Side-chain substitutions in a minibinder against a guanylate cyclase domain-containing protein

The target is a guanylate cyclase domain-containing protein from a Gammaproteobacteria bacterium, possibly just one domain of it.

Target sequence: MQSGSAVTLPERLTQRSATLVTIDVTRCRHLLSQIDDGAERVLFLDDFYTLVTLHIEAGGGEVLKHMGDSVFALFDEDDCLEAITALSEMRAAFPAICRKRGLTPTDLRASVHIGEVIVGGFGPNGYRDALGTAAGVVFAMEGPGITVSEQVYRKLPSGARSPWQKRGGKISYHMT

Starting design, a 64-residue minibinder: MKERPITKETFEKRADDAREFAKKHYPKLYEKFVFFVDGSDSESARAYLYSVLIRFVDIKKEAQ

Predicted structure:
Amino acid sequence: MQSGSAVTLPERLTQRSATLVTIDVTRCRHLLSQIDDGAERVLFLDDFYTLVTLHIEAGGGEVLKHMGDSVFALFDEDDCLEAITALSEMRAAFPAICRKRGLTPTDLRASVHIGEVIVGGFGPNGYRDALGTAAGVVFAMEGPGITVSEQVYRKLPSGARSPWQKRGGKISYHMT
Amino acid sequence: MKERPITKETFEKRADDAREFAKKHYPKLYEKFVFFVDGSDSESARAYLYSVLIRFVDIKKEAQ
Repeated sequence: MQSGSAVTLPERLTQRSATLVTIDVTRCRHLLSQIDDGAERVLFLDDFYTLVTLHIEAGGGEVLKHMGDSVFALFDEDDCLEAITALSEMRAAFPAICRKRGLTPTDLRASVHIGEVIVGGFGPNGYRDALGTAAGVVFAMEGPGITVSEQVYRKLPSGARSPWQKRGGKISYHMT
Repeated sequence: MKERPITKETFEKRADDAREFAKKHYPKLYEKFVFFVDGSDSESARAYLYSVLIRFVDIKKEAQ
């Protein structure tokens, strides 16, 4: 663990290591272009948010916020496999959600990273969030399917590593 | 260690309980869950969604 700041955090904020997750609708503009009505596009995004929330929370995680075609979520540091399982399961369910709305499906992509964040209630309304350099890392990660950082990959049981392929040299591992 | 469903009868009872709990305590999520189940066109896909709902409800009951 790297040295941290000497600042004392208020009780509403906790510094901890966590599993951080982003989920994005791939080619979202293309997917939504199949819907003429703007309100119906928003309702599809609500379907997407609900699908993600169901799977994340079923895995023991927490959805922190929705960001257009993306969702940011948190799991405990030791729950990387639970996070990856939830992501695999929601990706398998996503095409049917698209078809139920009459859309030709795209996909979901996800990024997973472990690192230090400050978690708690932020701003005057105490909105729950996780902030820090590790959050910036997960937001900057790219790639199709499920992409995990080296830190996540190294925490997987050896029996769970075979479907992962290294990509971009040494930076990340991907599962399609 | 996670508990695993064992029998069809046990699974069906847990699925019924999960639906009842979610309908009562998470009605907006339950409404969408029904929409997702209706969108599934295989028995395995529907059973899968019910297994996810069971896990969701188990987590929520533990947090009470």

All structures and effects on binding described here are computed predictions, not measurements.

The binder meets a mostly helical surface through its helices 2 and 3. Binder L29, F36, V52 and F56 cover a largely nonpolar patch that includes target L51, L54, A58 and I97. Around it are salt bridges from binder K32 to target D46 and D47, binder R55 to target E89, and binder K60 to target E57. Each variant is made from the running best, initially this design, and every substitution is in the binder.

1. L29Y and F35V alter helix 2, where L29 rests on target L54 and F35 on target K100 and R101. Predicted affinity falls sharply, and the starting design stays. The variant cannot be placed reliably on the target. Tyrosine may crowd its site, or valine may cover too little, but the two effects cannot be separated.

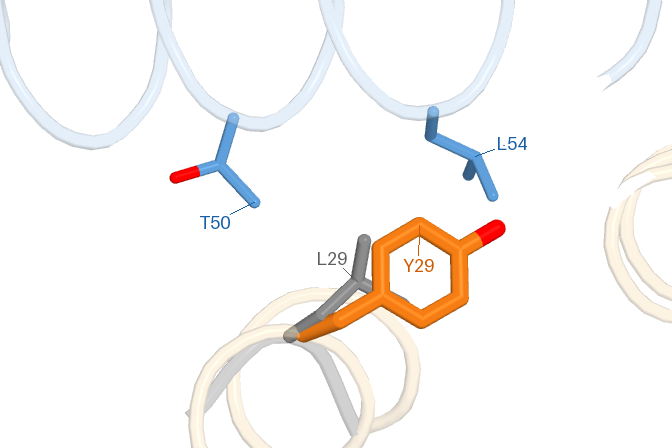
L29Y laid onto the earlier design's pose near target T50 and L54, with the old side chain gray, the new one orange and target residues blue. The close-ups each come from a single predicted structure, whose polar contacts are dashed; a bond that most other predictions lack is treated as absent in the text.

2. I59R replaces a helix 3 isoleucine that touches target loop residue G60. The variant ranks better and becomes the running best. Arginine keeps that contact, packs against target A58 and hydrogen-bonds to the backbone of target G59. Backbone carbonyls are often exposed where a helix ends, which probably suits a long hydrogen-bond donor.

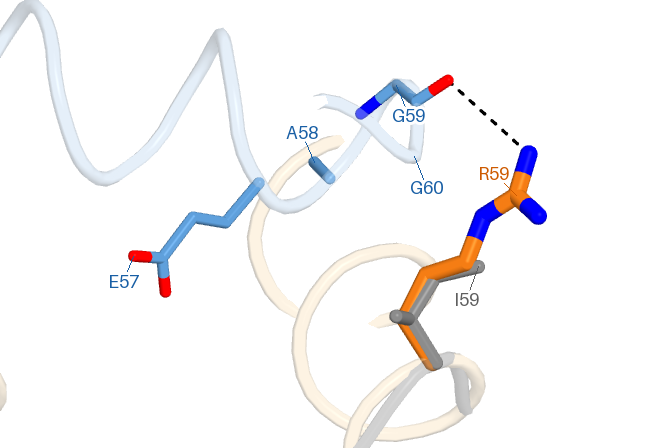
I59R beside target E57, A58, G59 and G60.

3. G39Y puts a ring on helix 2 where glycine only grazes target A96 and K100. Predicted binding is about the same, so the running best keeps glycine. The tyrosine lies against target A96, R99 and K100 and forms a backbone hydrogen bond with R99, while nearby binder F35 and F36 shift their contacts. A larger interface does not automatically rank better.

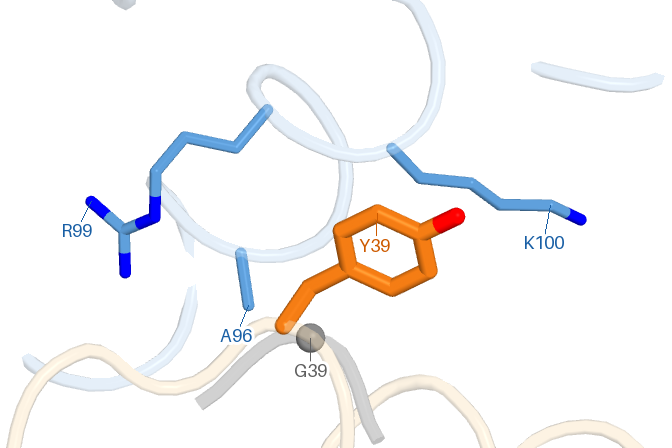
G39Y with target A96, R99 and K100.

4. L53Y and R59F add aromatics to helix 3. Binder L53 hardly reaches target L54, while R59 engages target A58, G59 and G60. The pair is predicted to impair binding severely and is dropped. No dependable bound structure emerges. Phenylalanine cannot supply arginine's hydrogen bond, though the tyrosine's bulk could also be responsible.

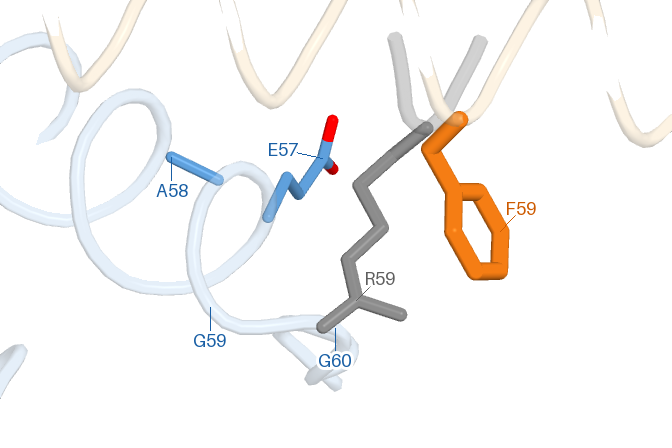
R59F overlaid on the earlier pose, near target E57 through G60.

5. V52F enlarges a helix 3 valine seated against target L54 and H55. It ranks far worse, and valine stays. The binding arrangement becomes uncertain, and here a single substitution is responsible. The likely explanation is that this central site has too little room for a phenyl ring.

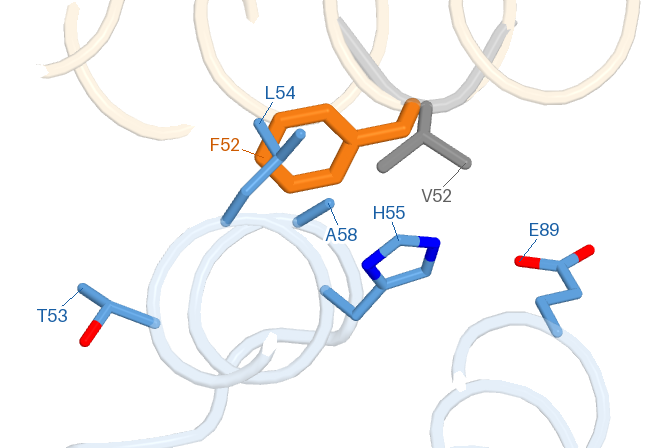
V52F superimposed on the earlier pose, with target L54, H55, A58 and E89.

6. K32R, F36M and R59L come together. Binder K32 pairs with target D46 and D47, F36 covers target T50, L51 and I97, and R59 bonds to the backbone of target G59. Predicted binding is much weaker, and none is kept. Without a trustworthy pose, altered salt-bridge geometry, the missing ring and the lost hydrogen-bond donor all remain possible causes.

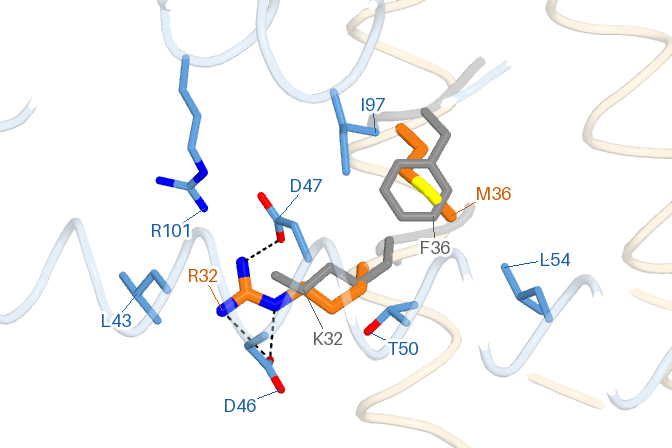
K32R and F36M among target D46, D47, T50, L54 and I97.

7. L29A and K32S shorten helix 2 side chains that contact target L54 and target D46, D47 and T50, respectively. The variant is far inferior by the score and is set aside. Its position on the target is unresolved. Giving up nonpolar surface and a complementary charge together plausibly loosens this end of the helix.

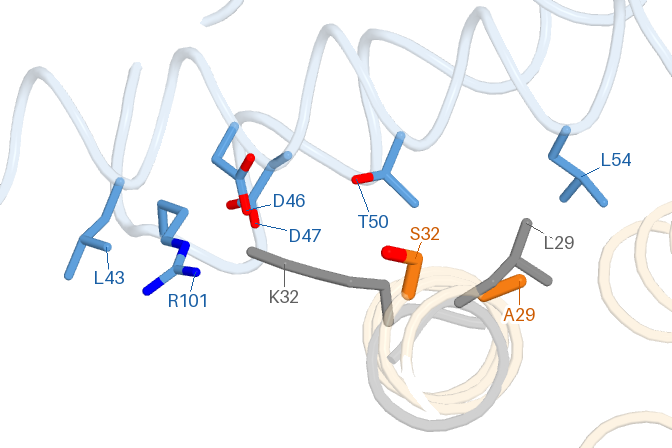
K32S and L29A laid onto the earlier pose, near target D46, D47, T50 and L54.

8. A15L, G39Y and D41E are combined. Binder A15 in helix 1 has no stable target contact, G39 skims target A96 and K100, and loop residue D41 forms a salt bridge with target R99. Predicted affinity rises, and all three enter the running best. Y39 makes the contacts seen in variant 3, E41 keeps the bridge, and L15 stays off the target. Binder F35 again moves onto target D47 and I97, and binder L29 gains target T50. Since G39Y alone is neutral, the gain seems to need A15L or D41E, perhaps acting with the tyrosine.

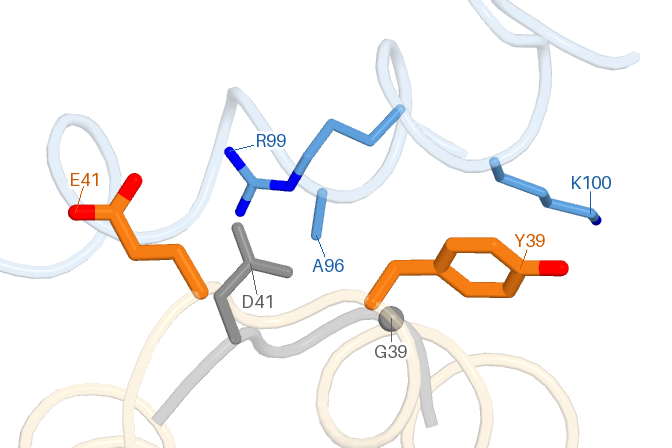
G39Y and D41E beside target A96, R99 and K100.

9. R19E reverses the charge of a helix 1 residue with no lasting target contact. Predicted affinity falls steeply, so arginine remains. The glutamate does not engage the target either, yet binder L29 loses target T50, and binder F35 loses target D47 and I97. The effect may be indirect, through the binder's fold or overall charge.

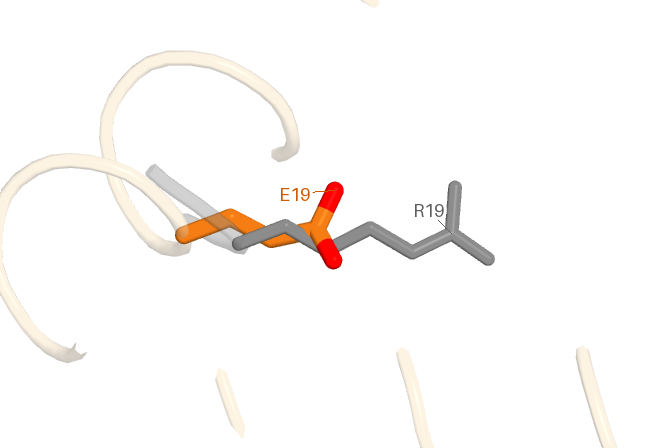
R19E, with no target residue near enough to draw.

10. E41D, R59A and Q64E are next. Binder E41 pairs with target R99, R59 now bonds to the backbone of target A58 and G59, and terminal Q64 has no regular partner. This combination ranks far worse and is discarded. D41 preserves the salt bridge and E64 remains free, but A59 merely brushes target E57, and binder F35 and Y39 shed contacts. Losing arginine's hydrogen bonds is a plausible cause, though not an isolated one.

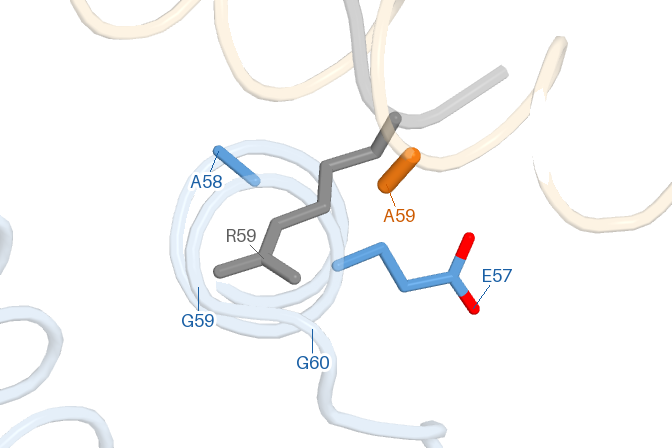
R59A with target E57 through G60.

11. F35W enlarges a ring lying on target D47, I97 and K100, while E62A changes a helix 3 residue outside the interface. Predicted binding is far weaker, leaving the running best unchanged. Tryptophan touches the same residues, but binder Y39 loses target A96 and its hydrogen bond to target R99, and binder L29 loses target T50. The larger ring may displace helix 2, or E62 may matter within the binder.

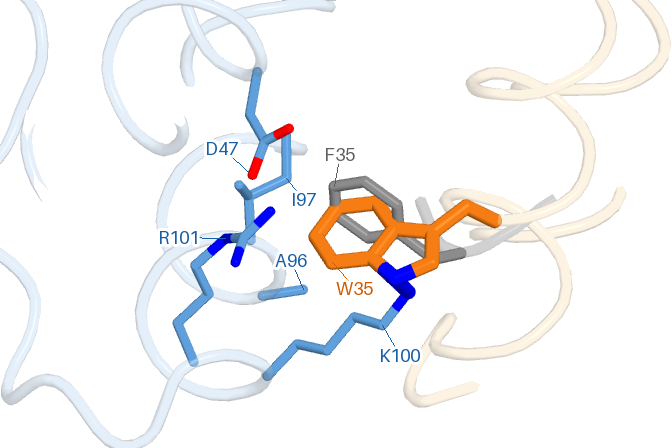
F35W near target D47, I97 and K100.

12. K32E reverses the charge facing target D46 and D47, and F56L removes a ring from target L54, E57 and A58. Together they are predicted to impair binding greatly and are not retained. No convincing complex is found. Repulsion between glutamate and the target's aspartates is a likely contributor, possibly alongside reduced packing by leucine.

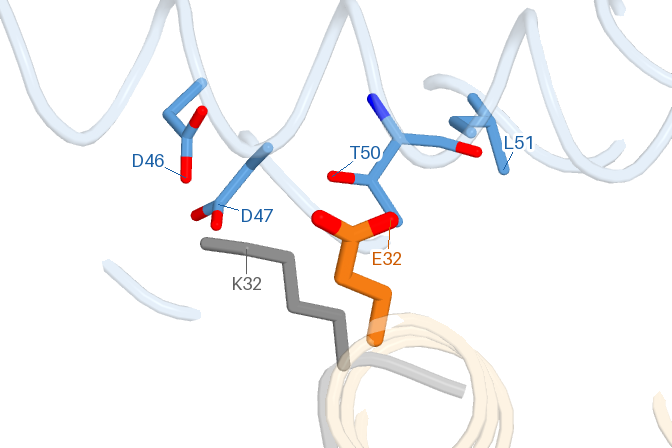
K32E overlaid on the earlier pose, with target D46, D47, T50 and L51.

13. V52L and F56Y modestly enlarge helix 3 residues that share target L54, with V52 also on target H55 and F56 on target E57 and A58. By the score the variant is much inferior, and neither substitution carries forward. Both positions keep their partners, and binder Y48 gains a hydrogen bond to target H55. However, binder L29 and F35 lose contacts, and binder K32 approaches the like-charged target R101. Extra bulk under helix 3 may tilt helix 2 out of place.

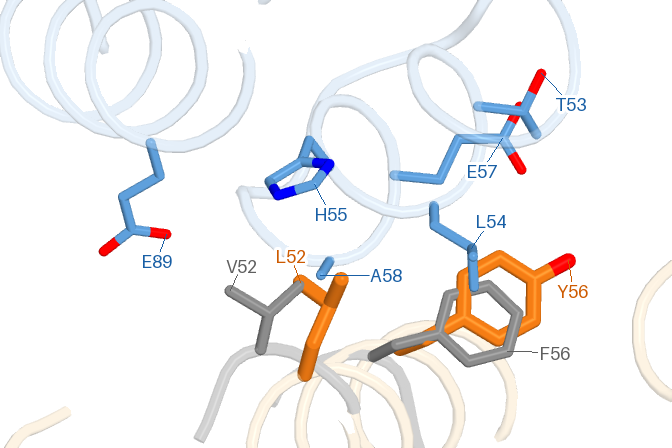
F56Y and V52L against target L54, H55, E57 and A58.

14. R55H and R59L replace the arginines that form, respectively, a salt bridge with target E89 and hydrogen bonds to the backbone of target A58 and G59. Predicted affinity falls a long way, so both arginines stay. The bound orientation is unclear. The shorter, largely uncharged replacements probably cannot reproduce those polar links.

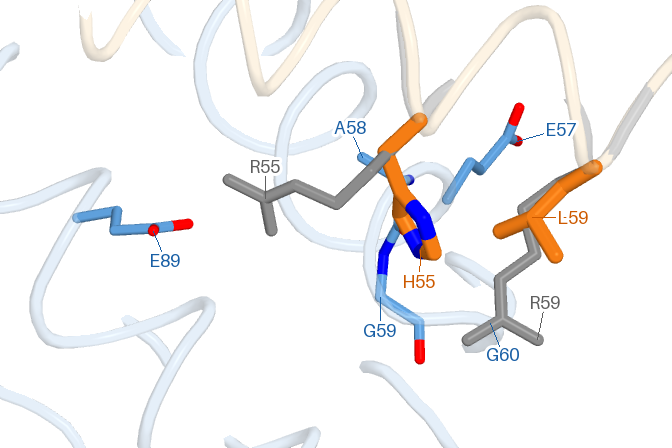
R59L and R55H laid onto the earlier pose, near target A58, G59, G60 and E89.

15. K32N, F36W and F56H span both interface helices. Binder K32 pairs with target D46 and D47, F36 sits on target T50, L51, L54 and I97, and F56 on target L54, E57 and A58. The variant ranks much worse and is rejected. It yields no reliable pose, so lost charge, crowding by tryptophan and histidine's polarity are only candidate explanations.

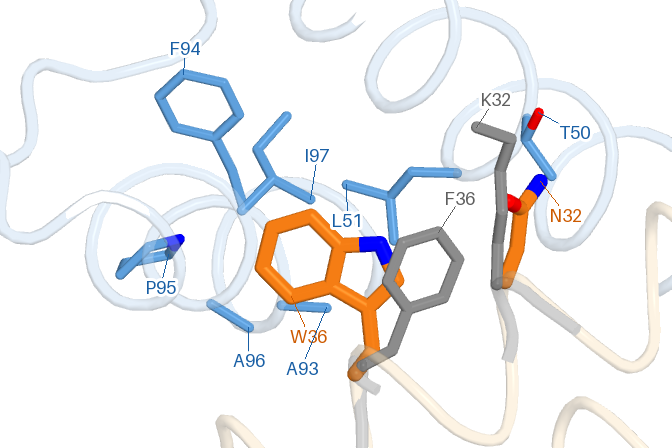
F36W and K32N superimposed on the earlier pose, with target T50, L51, A93 and I97.

16. S40A changes a loop serine in glancing contact with target A96 and R99, and A45V changes a helix 3 alanine with no consistent target contact. The pair is predicted to improve binding and joins the running best. A40 remains marginal, whereas V45 reaches target A92 and A93. Binder L49 also gains target A93, and binder E41 gains target P95. Valine plausibly fills space over the small alanines, although S40A may contribute.

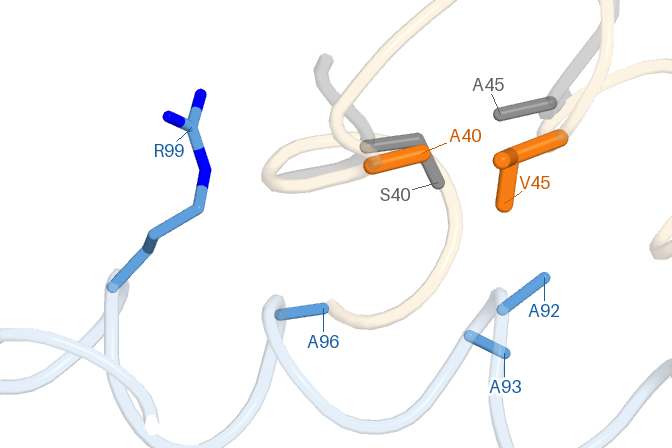
A45V and S40A beside target A92, A93, A96 and R99.

The overall best is variant 16, which carries A15L, G39Y, S40A, D41E, A45V and I59R. It ranks far better than the start, and its interface is predicted with confidence.

Final sequence: MKERPITKETFEKRLDDAREFAKKHYPKLYEKFVFFVDYAESESVRAYLYSVLIRFVDRKKEAQ

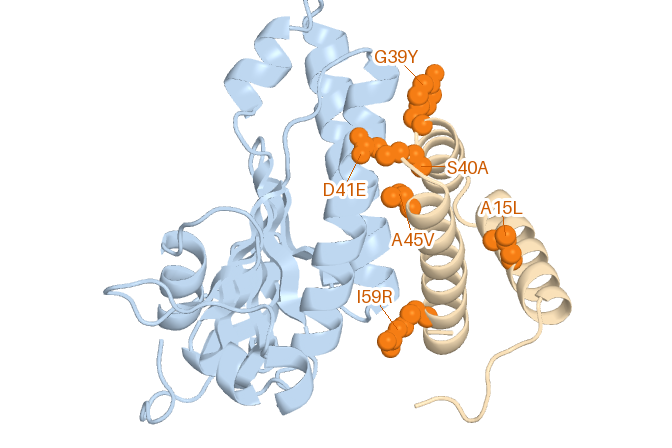
The final complex, with the target pale blue, the binder pale orange and side chains that differ from the start as orange spheres.

For this target, the predictions favor a closely fitted nonpolar center: binder L29, F36, V52 and F56 around target L54, with binder F35 alongside on target I97. They favor positive side chains at the rim, where binder K32 faces target D46 and D47, and binder R55 faces target E89. Binder K60 and Y48 also contact target E57 and E89, respectively, but neither is varied. The clearest single gain is arginine at binder position 59, a long donor that reaches the backbone at the end of a target helix. Modest nonpolar bulk at binder position 45 and tyrosine at 39 extend the interface over target A92, A93 and A96, though their support comes only from combinations.

The predictions disfavor a phenyl ring at binder position 52 and glutamate at 19, even though the latter lies outside the interface. With less certainty about individual positions, they also argue against resizing the central nonpolar residues or replacing binder K32, R55 or R59.